A histidine set in a cysteine-rich stretch marks this site on 7-cyano-7-deazaguanine synthase from Methanococcus aeolicus, the target of an 81-residue minibinder. All structures and outcomes here are computed predictions, untested in the laboratory.

Target: MKAVCVLSGGLDSAVCMAMAKSEGLELYSITFDYGQRAVKKEIIASKKLSELFGAVHKVVELPFVKDFSSSALTKKEEEVPTIKNSELDNLEKATETMEKVWVPARNMILFSISSGFAEFVDAKYIYTGLNVEEGATFPDNTEEFLNRFNSVLEYGTLNKVKMKSPLYKYSKKEIVKIGKKLEEKLNVEFLKYSYSCYHDNKTDFLHCGTCESCMRRKRAFKEAGVEDPTEYIL

Starting binder: MSMLEQLVEAYFEEFGEDAEFSEEEVERIANALLDVYTEKEEAGEADIEAYLEELTEAERDLFGELAFLYREIKEEEERRQ

Backbone model:
């Protein structure tokens, strides 16, 4: 039985892939290049993870997504003088932060392409690394989004591909614990080949250790009681 | 040219007009980074967590970028020796 793993090269997607491998599935993997900040590192990590699990790896380029993102970011913003206070500033900061990283319809696009690839290779399942923390911020990372997307797939694919996000409810520390158990079960050290850092650099898998993503990674390993295999520059 | 000046120059060469921080802000974070490395060299270990807790998320991101630039500069210096 075949599965497609949606790989970003991050911790969550890596552990999802390991789960699919542990279930005895024949793996295909798909990584998207839509001009995101860490795309080179995502591809490097995804390729290495795919090699470790014996998966056929496909990279799909989506250059047109930049046109959508540019359009969304260039929408005029008419500033009206307002009385600001800490509550208004916090709301504006939260909205501004989300808009800076929001790619229009990102998971709608990525999951649709993944579904087409899954149908093409006759995969029964798609594994993706959605989690509840991202779902609190991004509506296309919610369990509700996934459930509704699967309803569409009943009509949108001939083989009725089912998308799974098995780590959705788990915290980062729980994902690390699951990942470590899977390393032992599969006899494969894969956690060190996931990449979380926001920055590009000359050394593959080297993390800065200070950006928000690296800080969350360090905390996850510490709270899980798992020795952190990651190389940090500091 | 001082290490501080090299870091600031390298940052703006990398990002140009797309830089999110002013020169003054980059200098401030670069100085914090250099303090961490000075402590590490003198004591063998640095408590970087104290420095990072006082920074915003964006400033910690900048700190990480400058750490990579610092490593590149130091590696280049070692090759010339």
């Amino acid at each position: 039985m075949k599965a497609v793993c949606v790989l970003s090269g991050g911790l969550d997607s890596a552990v999802c892939m390991a789960m699919a491998k542990s279930e005895g599935l024949e793996l295909y993997s798909i990584t998207f290049d839509y001009g995101q900040r860490a795309v080179k590192k995502e591809i490097i990590a995804s390729k290495k993870l795919s090699e470790l699990f014996g998966a056929v790896h496909k990279v799909v380029e989506l250059p047109f997504v930049k046109d959508f993102s540019s359009s969304a970011l260039t929408k005029k913003e008419e500033e009206v003088p307002t009385i600001k206070n800490s509550e208004l500033d916090n709301l504006e900061k939260a909205t501004e932060t989300m808009e800076k990283v929001w790619v229009p319809a990102r998971n709608m696009i990525l999951f649709s392409i993944s579904s087409g690839f899954a149908e093409f290779v006759d995969a029964k399942y798609i594994y993706t690394g959605l989690n509840v923390e991202e779902g609190a911020t991004f509506p296309d990372n919610t369990e509700e989004f996934l459930n509704r997307f699967n309803s569409v797939l009943e009509y949108g694919t001939l083989n009725k591909v089912k998308m799974k996000s098995p780590l959705y409810k788990y915290s980062k520390k729980e994902i690390v614990k699951i990942g470590k158990k899977l390393e032992e079960k599969l006899n494969v050290e894969f956690l060190k080949y996931s990449y979380s850092c926001y920055h590009d650099n000359k050394t593959d898998f080297l993390h800065c250790g200070t950006c928000e993503s690296c800080m969350r990674r360090k905390r996850a390993f510490k709270e899980a009681g798992v020795e952190d295999p990651t190389e940090y520059i500091l | 040219m001082s290490m501080l000046e090299q870091l600031v120059e390298a940052y703006f060469e990398e990002f140009g007009e797309d830089a999110e921080f002013s020169e003054e802000e980059v200098e401030r974070i670069a100085n914090a980074l250099l303090d961490v490395y000075t402590e590490k060299e003198e004591a063998g270990e640095a408590d970087i967590e104290a420095y990072l807790e006082e920074l915003t998320e964006a400033e910690r991101d900048l700190f990480g970028e400058l750490a990579f630039l610092y490593r590149e500069i130091k590696e280049e210096e070692e090759r010339r020796q």

That histidine, target His199, meets the binder's fourth helix. Each round changes the baseline, the best binder so far, which stays in place unless a variant ranks better.

## Round 1: Position 68

Binder Phe68, in helix 4, lies against target Cys197, His199, Asn201, Leu206, His207, Cys208 and Ile233. What comes of changing phenylalanine 68 to methionine?

The design ranks about the same. Methionine loses target Cys197 and Leu206 but keeps the rest, suggesting that this patch does not require a ring.

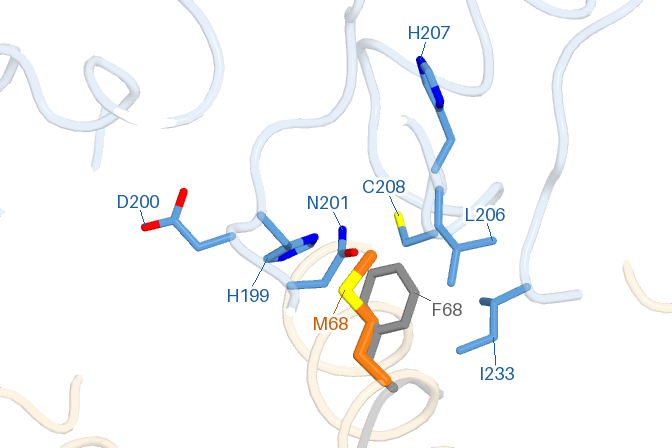
Phenylalanine 68 (gray) to methionine (orange), with target residues including His199 and Ile233 in blue. These views use one predicted model apiece and draw its polar contacts as dashes; the discussion ignores those that don't recur across predictions.

## Round 2: Position 52

In helix 3, binder Leu52 rests on target Thr210. How does leucine 52 to asparagine fare?

It ranks far worse, with no reliable placement on the target. A polar amide probably cannot replace leucine's nonpolar packing.

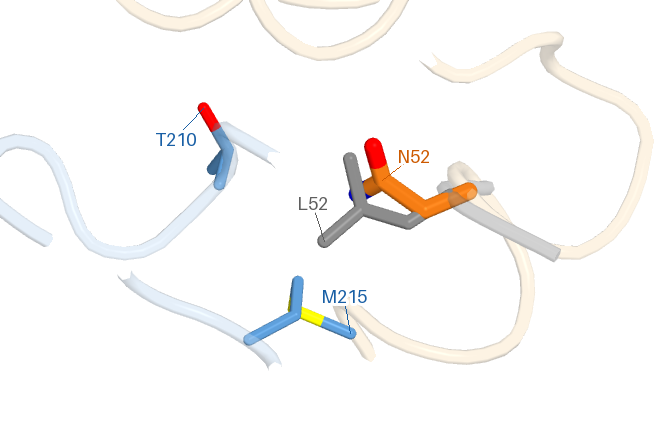
Leucine 52 to asparagine, overlaid on the earlier pose, with target Thr210 and Met215.

## Round 3: Position 63

Binder Phe63, in helix 4, touches target Thr210 and Leu234. What about phenylalanine 63 to tyrosine?

This probably ranks worse. Tyrosine keeps the same partners, so the contacts offer no explanation.

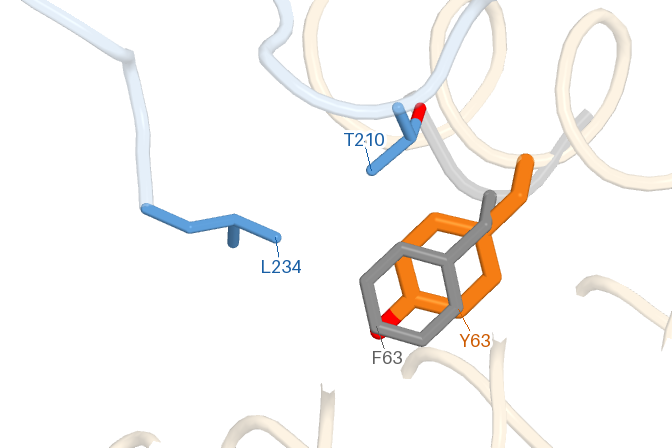
Phenylalanine 63 to tyrosine beside target Thr210 and Leu234.

## Round 4: Position 65

Binder Glu65, in helix 4, leans on target His199. What follows from glutamate 65 to histidine?

The variant ranks better and becomes the baseline. The new histidine only grazes target His199, so removing the charge may matter more than packing.

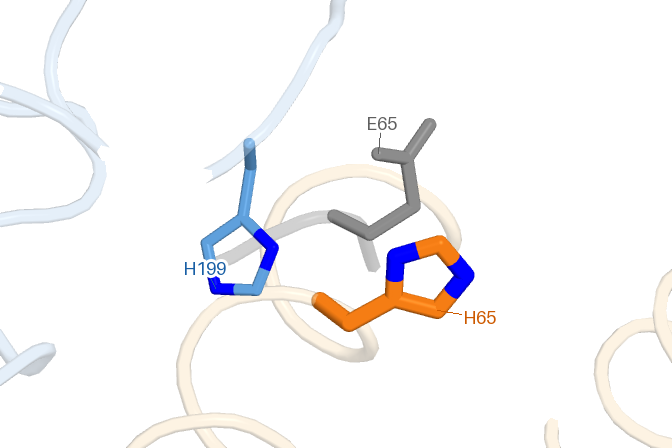
Glutamate 65 to histidine beside target His199.

## Round 5: Across the helices

In helix 2, binder Leu33 touches target Leu234, whose backbone hydrogen-bonds to binder Lys40. Binder Leu52 meets target Thr210, and Phe68 the target's His199 patch. What if we combine leucine 33 to phenylalanine, lysine 40 to glutamine, leucine 52 to tyrosine and phenylalanine 68 to glutamine?

The combination ranks far worse and has no dependable pose. Crowding at 52 or polarity at 68 could contribute.

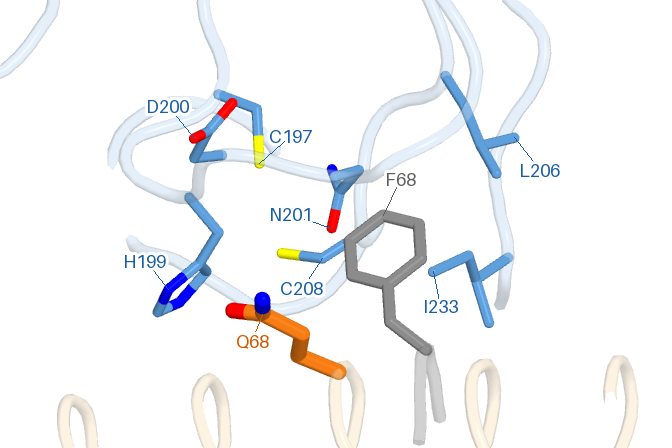
Phenylalanine 68 to glutamine near target His199, Leu206 and Ile233.

## Round 6: Positions 33, 68 and 72

Binder Leu33 and Phe68 have those same partners, while Glu72, in helix 4, brushes target Lys202. How do leucine 33 to valine, phenylalanine 68 to tyrosine and glutamate 72 to proline fare?

Together they rank far worse. Binder Val33 and Pro72 make no lasting contact, though Val36 reaches target Leu234. Binder Tyr68 keeps target Asn201 and hydrogen-bonds to the Lys202 backbone, but loses its nonpolar partners. Proline may also distort the helix.

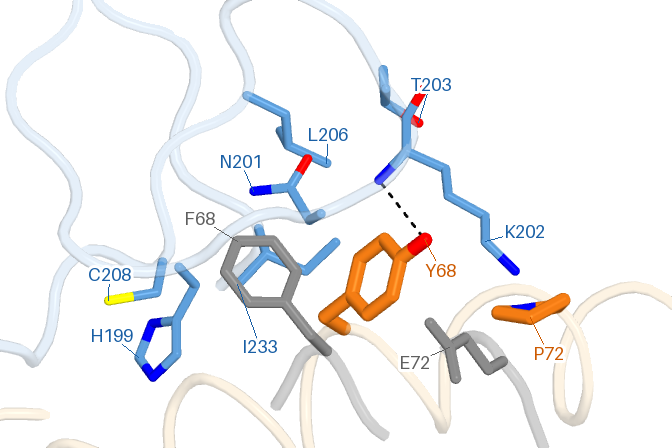
Phenylalanine 68 to tyrosine and glutamate 72 to proline near target Asn201 and Lys202.

## Round 7: Positions 20, 48 and 61

Binder loop residue Glu20 grazes target Val80, Ile48 in helix 3 touches target Leu234, and Asp61 in helix 4 has a backbone hydrogen bond with target His199. What about glutamate 20 to proline, isoleucine 48 to leucine and aspartate 61 to tyrosine?

This ranks better, and all three carry forward. Pro20 meets target Glu79, Leu48 keeps its partner, and Tyr61 retains the bond while covering target Tyr198 and His199. Binder His65 gains a backbone bond with His199, while Ala67 leaves target Ile233. Aromatic packing plausibly helps, but its share is not isolated.

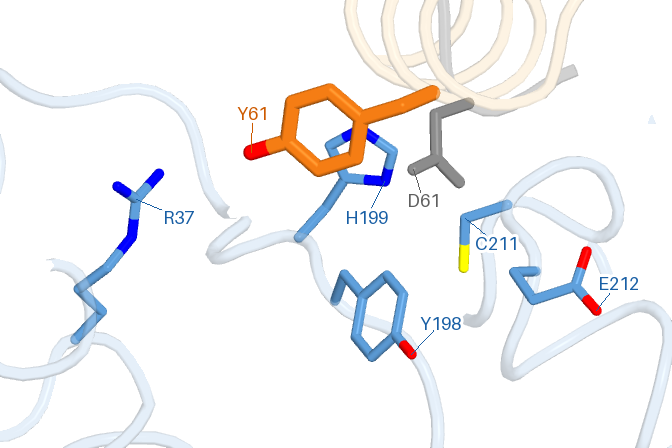
Aspartate 61 to tyrosine near target Arg37, Tyr198 and His199.

## Round 8: Positions 64, 65 and 72

Binder Gly64 and His65 form backbone hydrogen bonds with target Thr210 and His199, respectively, and Glu72 skims target Lys202. What follows from glycine 64 to glutamate, histidine 65 to tyrosine and glutamate 72 to aspartate?

The design ranks far worse, its placement uncertain. Glycine may allow a close approach that glutamate blocks.

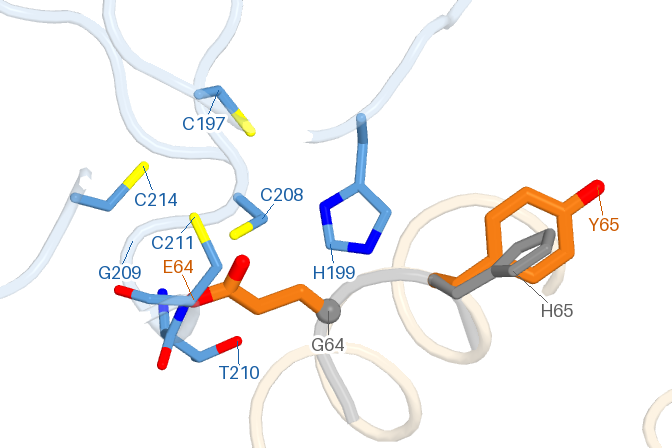
Histidine 65 to tyrosine and glycine 64 to glutamate, overlaid on the earlier pose, near target His199 and Thr210.

## Round 9: Loop and helices

Binder Arg60, in helix 4, has a backbone bond with target Thr210 and a salt bridge with Glu212. Binder loop residue Asp18 grazes target Glu77, while Leu52 and Phe68 pack as before. What about aspartate 18 to histidine, leucine 52 to serine, arginine 60 to tyrosine and phenylalanine 68 to tyrosine?

They rank far worse, without a trustworthy pose. Lost charge pairing and nonpolar packing are plausible causes.

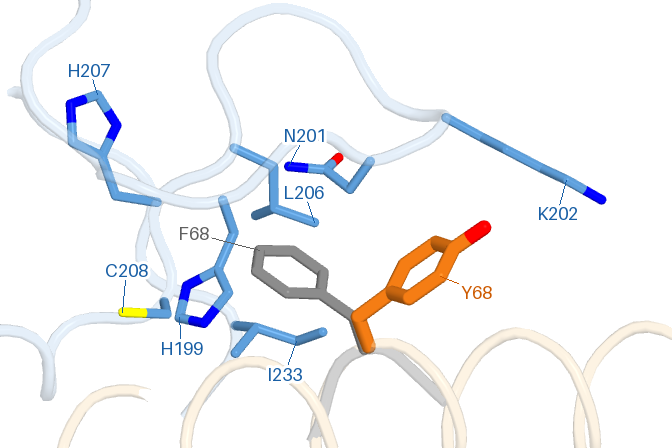
Phenylalanine 68 to tyrosine, overlaid on the earlier pose, near target His199 and Leu206.

## Round 10: Positions 15, 56, 63 and 68

Binder Phe15 (helix 1) and Thr56 (a loop) lack stable contacts. Phe63 meets target Thr210 and Leu234, and Phe68 the His199 patch. How do phenylalanine 15 to asparagine, threonine 56 to asparagine, phenylalanine 63 to leucine and phenylalanine 68 to leucine fare?

They rank better, giving a new baseline. The asparagines brush target Glu79 and Lys84, and the leucines keep the old partners except target Cys208. Binder Arg71 and Glu72 gain salt bridges to target Glu231 and Lys202, while binder Lys40 loses its bond. Smaller side chains may let helix 4 settle, though no single change can be credited.

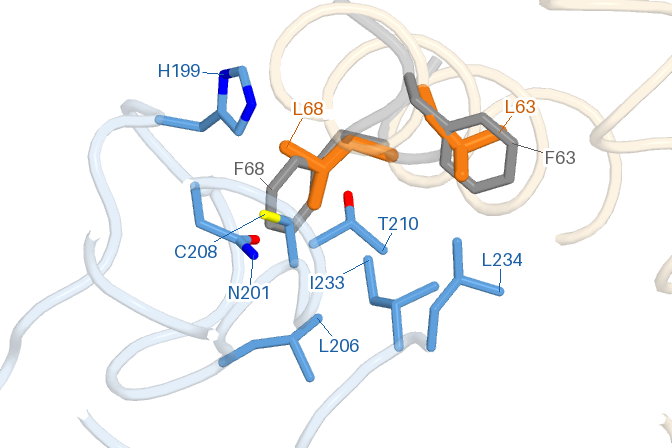
Phenylalanines 63 and 68 to leucine near target His199, Thr210 and Leu234.

## Round 11: Positions 33, 67 and 71

Binder Leu33 and Ala67 touch target Leu234, and Arg71, in helix 4, meets target Leu206, Ile233 and Glu231. What comes of leucine 33 to phenylalanine, alanine 67 to threonine and arginine 71 to methionine?

The result ranks far worse. Phe33 and Thr67 keep target Leu234, and Thr67 and Met71 touch target Ile233. However, binder Leu63 leaves Leu234 and the salt bridges from 71 and 72 vanish, losses that may explain the drop.

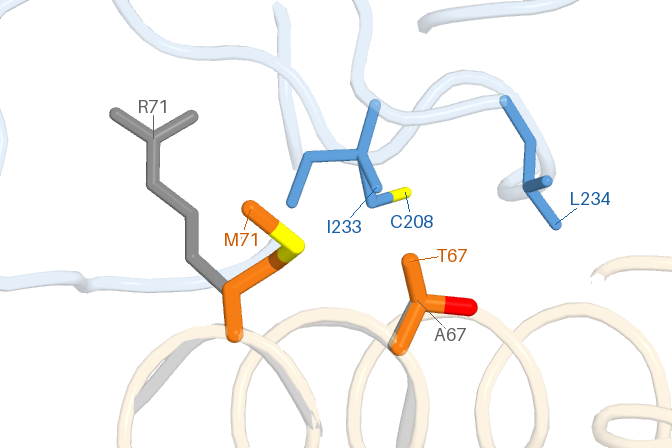
Arginine 71 to methionine and alanine 67 to threonine, with the old binder overlaid on the new pose, near target Ile233 and Leu234.

## Round 12: Positions 15, 52, 57 and 71

Binder Asn15 grazes target Glu79, Leu52 covers target Thr210 and Met215, Glu57 in helix 4 abuts the like-charged target Glu212, and Arg71 pairs with target Glu231. What about asparagine 15 to glycine, leucine 52 to tyrosine, glutamate 57 to alanine and arginine 71 to glutamate?

This ranks far worse and cannot be placed reliably. Repulsion at 71 or crowding at 52 may outweigh any relief at 57.

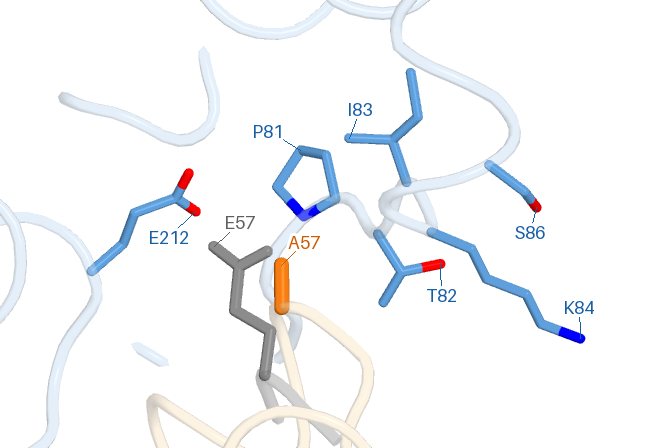
Glutamate 57 to alanine near target Lys84 and Glu212.

## Round 13: Along helix 4

Binder Glu57 meets target Glu212, Gly64 target Thr210, and His65 target His199, while Tyr61 engages target Arg37, Tyr198 and His199. What follows from glutamate 57 to aspartate, tyrosine 61 to aspartate, glycine 64 to valine and histidine 65 to aspartate?

The variant ranks far worse and shifts position. Val64 touches target Cys208, Thr210 and Ile233, but Asp61 only skims target His199, and binder Asp57, Arg60 and Asp65 lose contact. Valine may wedge the helix away.

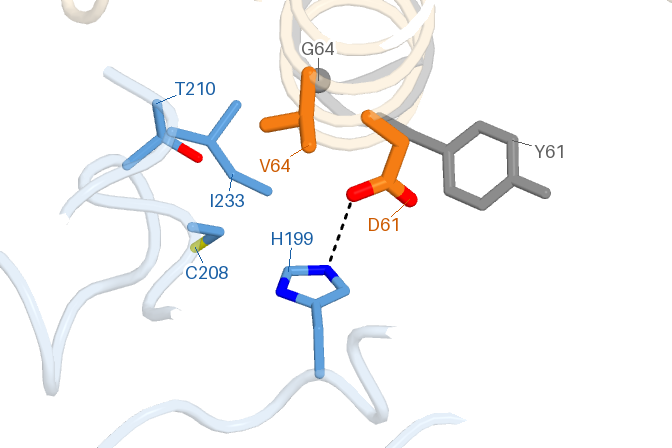
Tyrosine 61 to aspartate and glycine 64 to valine, with the old binder overlaid on the new pose, near target His199 and Thr210.

## Round 14: Positions 58, 61, 63 and 72

In helix 4, binder Ala58 brushes target Ile83, Tyr61 covers target Tyr198, Leu63 meets target Leu234, and Glu72 pairs with target Lys202. How do alanine 58 to valine, tyrosine 61 to isoleucine, leucine 63 to lysine and glutamate 72 to glutamine fare?

They rank far worse, and no clear pose emerges. Burying lysine, removing a ring and breaking a charge pair could each hurt.

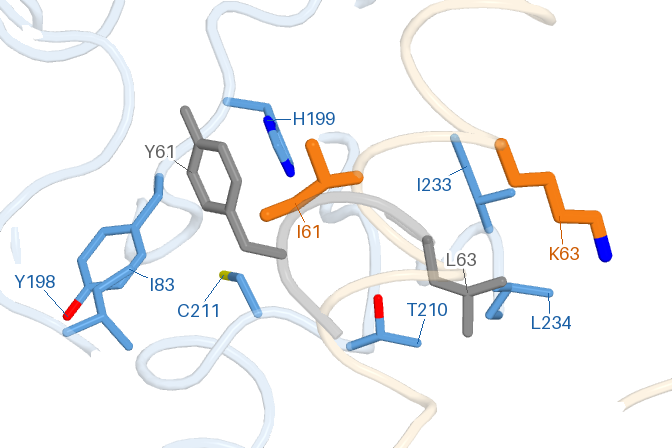
Tyrosine 61 to isoleucine and leucine 63 to lysine, overlaid on the earlier pose, near target Tyr198 and Leu234.

## Round 15: Positions 21, 33, 37 and 60

Binder loop residue Phe21 grazes target Val80, Leu33 and Tyr37 in helix 2 touch target Leu234, and Arg60 pairs with target Glu212. What about phenylalanine 21 to aspartate, leucine 33 to tyrosine, tyrosine 37 to lysine and arginine 60 to tyrosine?

The set ranks far worse, leaving placement unresolved. It probably sacrifices both the salt bridge and packing around Leu234.

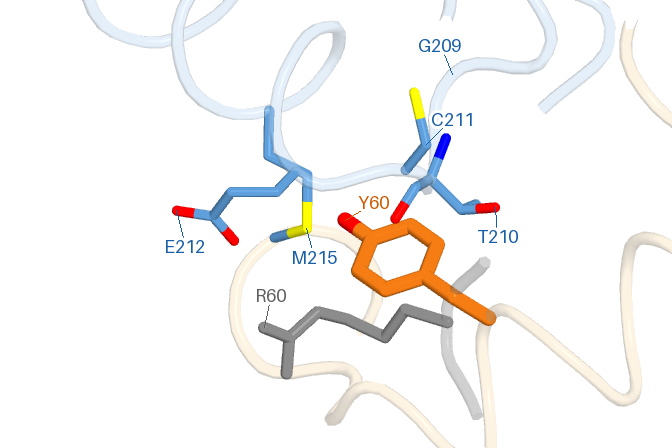
Arginine 60 to tyrosine, overlaid on the earlier pose, near target Thr210 and Glu212.

## Round 16: Positions 15, 57, 65 and 71

Binder Asn15, Glu57, His65 and Arg71 face target Glu79, Glu212, His199 and Glu231, respectively. What comes of asparagine 15 to tyrosine, glutamate 57 to arginine, histidine 65 to tyrosine and arginine 71 to leucine?

The design ranks far worse and lacks a reliable pose. Arginine could complement target Glu212, but losses at 65 or 71 may mask any benefit.

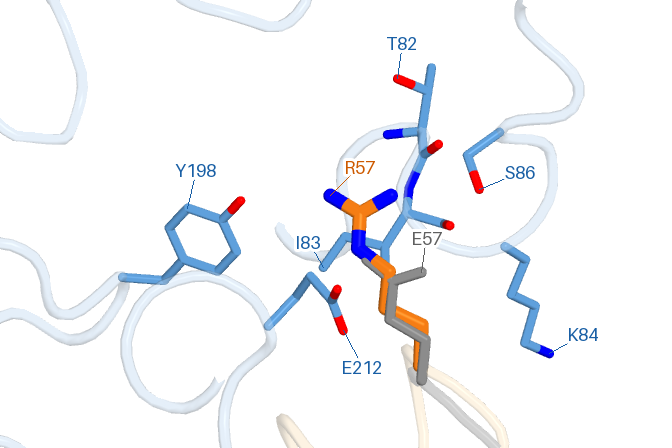
Glutamate 57 to arginine, overlaid on the earlier pose, near target Lys84 and Glu212.

## Round 17: Helices 3 and 4

Binder Leu48 and Leu63 touch target Leu234, Glu57 target Glu212, and Gly64 target Thr210. What about leucine 48 to methionine, glutamate 57 to tryptophan, leucine 63 to asparagine and glycine 64 to glutamine?

These rank far worse, with no settled placement. Bulk at 64 and polarity at 63 are possible causes.

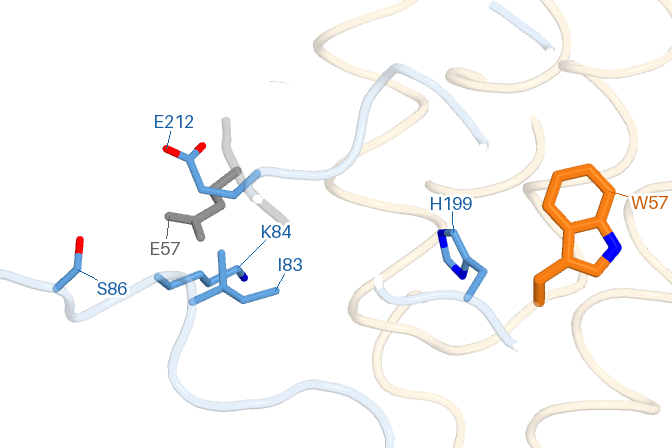
Glutamate 57 to tryptophan, overlaid on the earlier pose, near target Ile83 and Glu212.

## Round 18: Position 36

Binder Val36, in helix 2, has no consistent target partner. What does valine 36 to tyrosine do?

The ranking is essentially unchanged, so valine stays. Tyrosine reaches target Leu234 while binder Arg60 loses target Met215, perhaps an even trade.

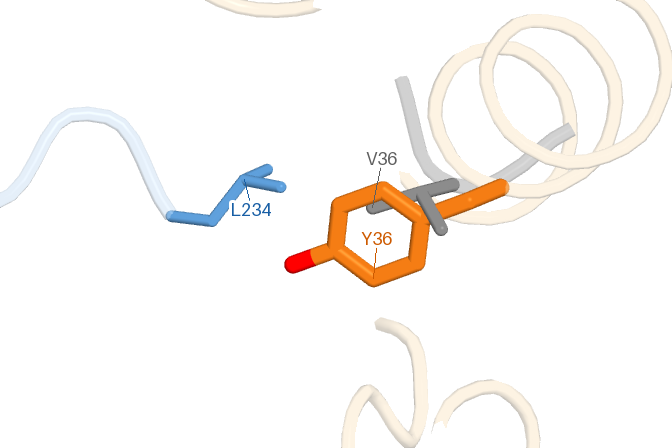
Valine 36 to tyrosine beside target Leu234.

## What the target wants

The best design comes from round 10, retains the changes of rounds 4 and 7, and ranks far better than the start.

Final binder: MSMLEQLVEAYFEENGEDAPFSEEEVERIANALLDVYTEKEEAGEADLEAYLEELNEAERYLLGHLALLYREIKEEEERRQ

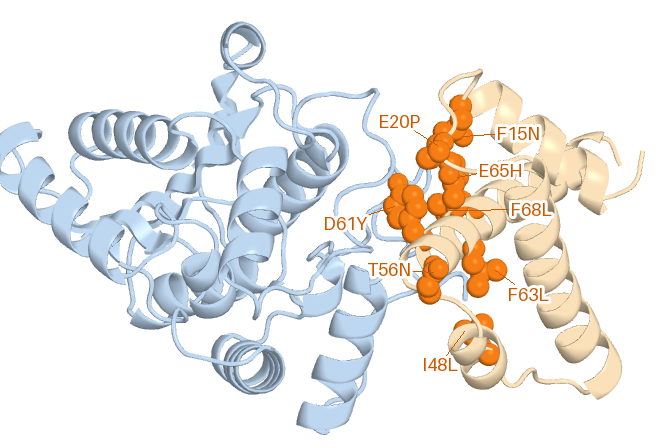
The final complex, with the target pale blue, the binder pale orange and side chains changed from the start as orange spheres.

The predictions favor an interface carried by binder helix 4: glycine at 64 against target Thr210, tyrosine at 61 and histidine at 65 beside target His199, and nonpolar side chains such as leucine at 63 and 68. Binder Leu52 covers target Thr210 and Met215, while binder Leu33, Tyr37 and Leu48 surround target Leu234. Binder Arg60, Arg71 and Glu72 complement target Glu212, Glu231 and Lys202, respectively.

The predictions disfavor asparagine at 52 and probably tyrosine at 63. They also argue against larger residues at 64, polar replacements at 63 or 68, proline in helix 4 and losing either arginine, though that evidence comes from combined changes.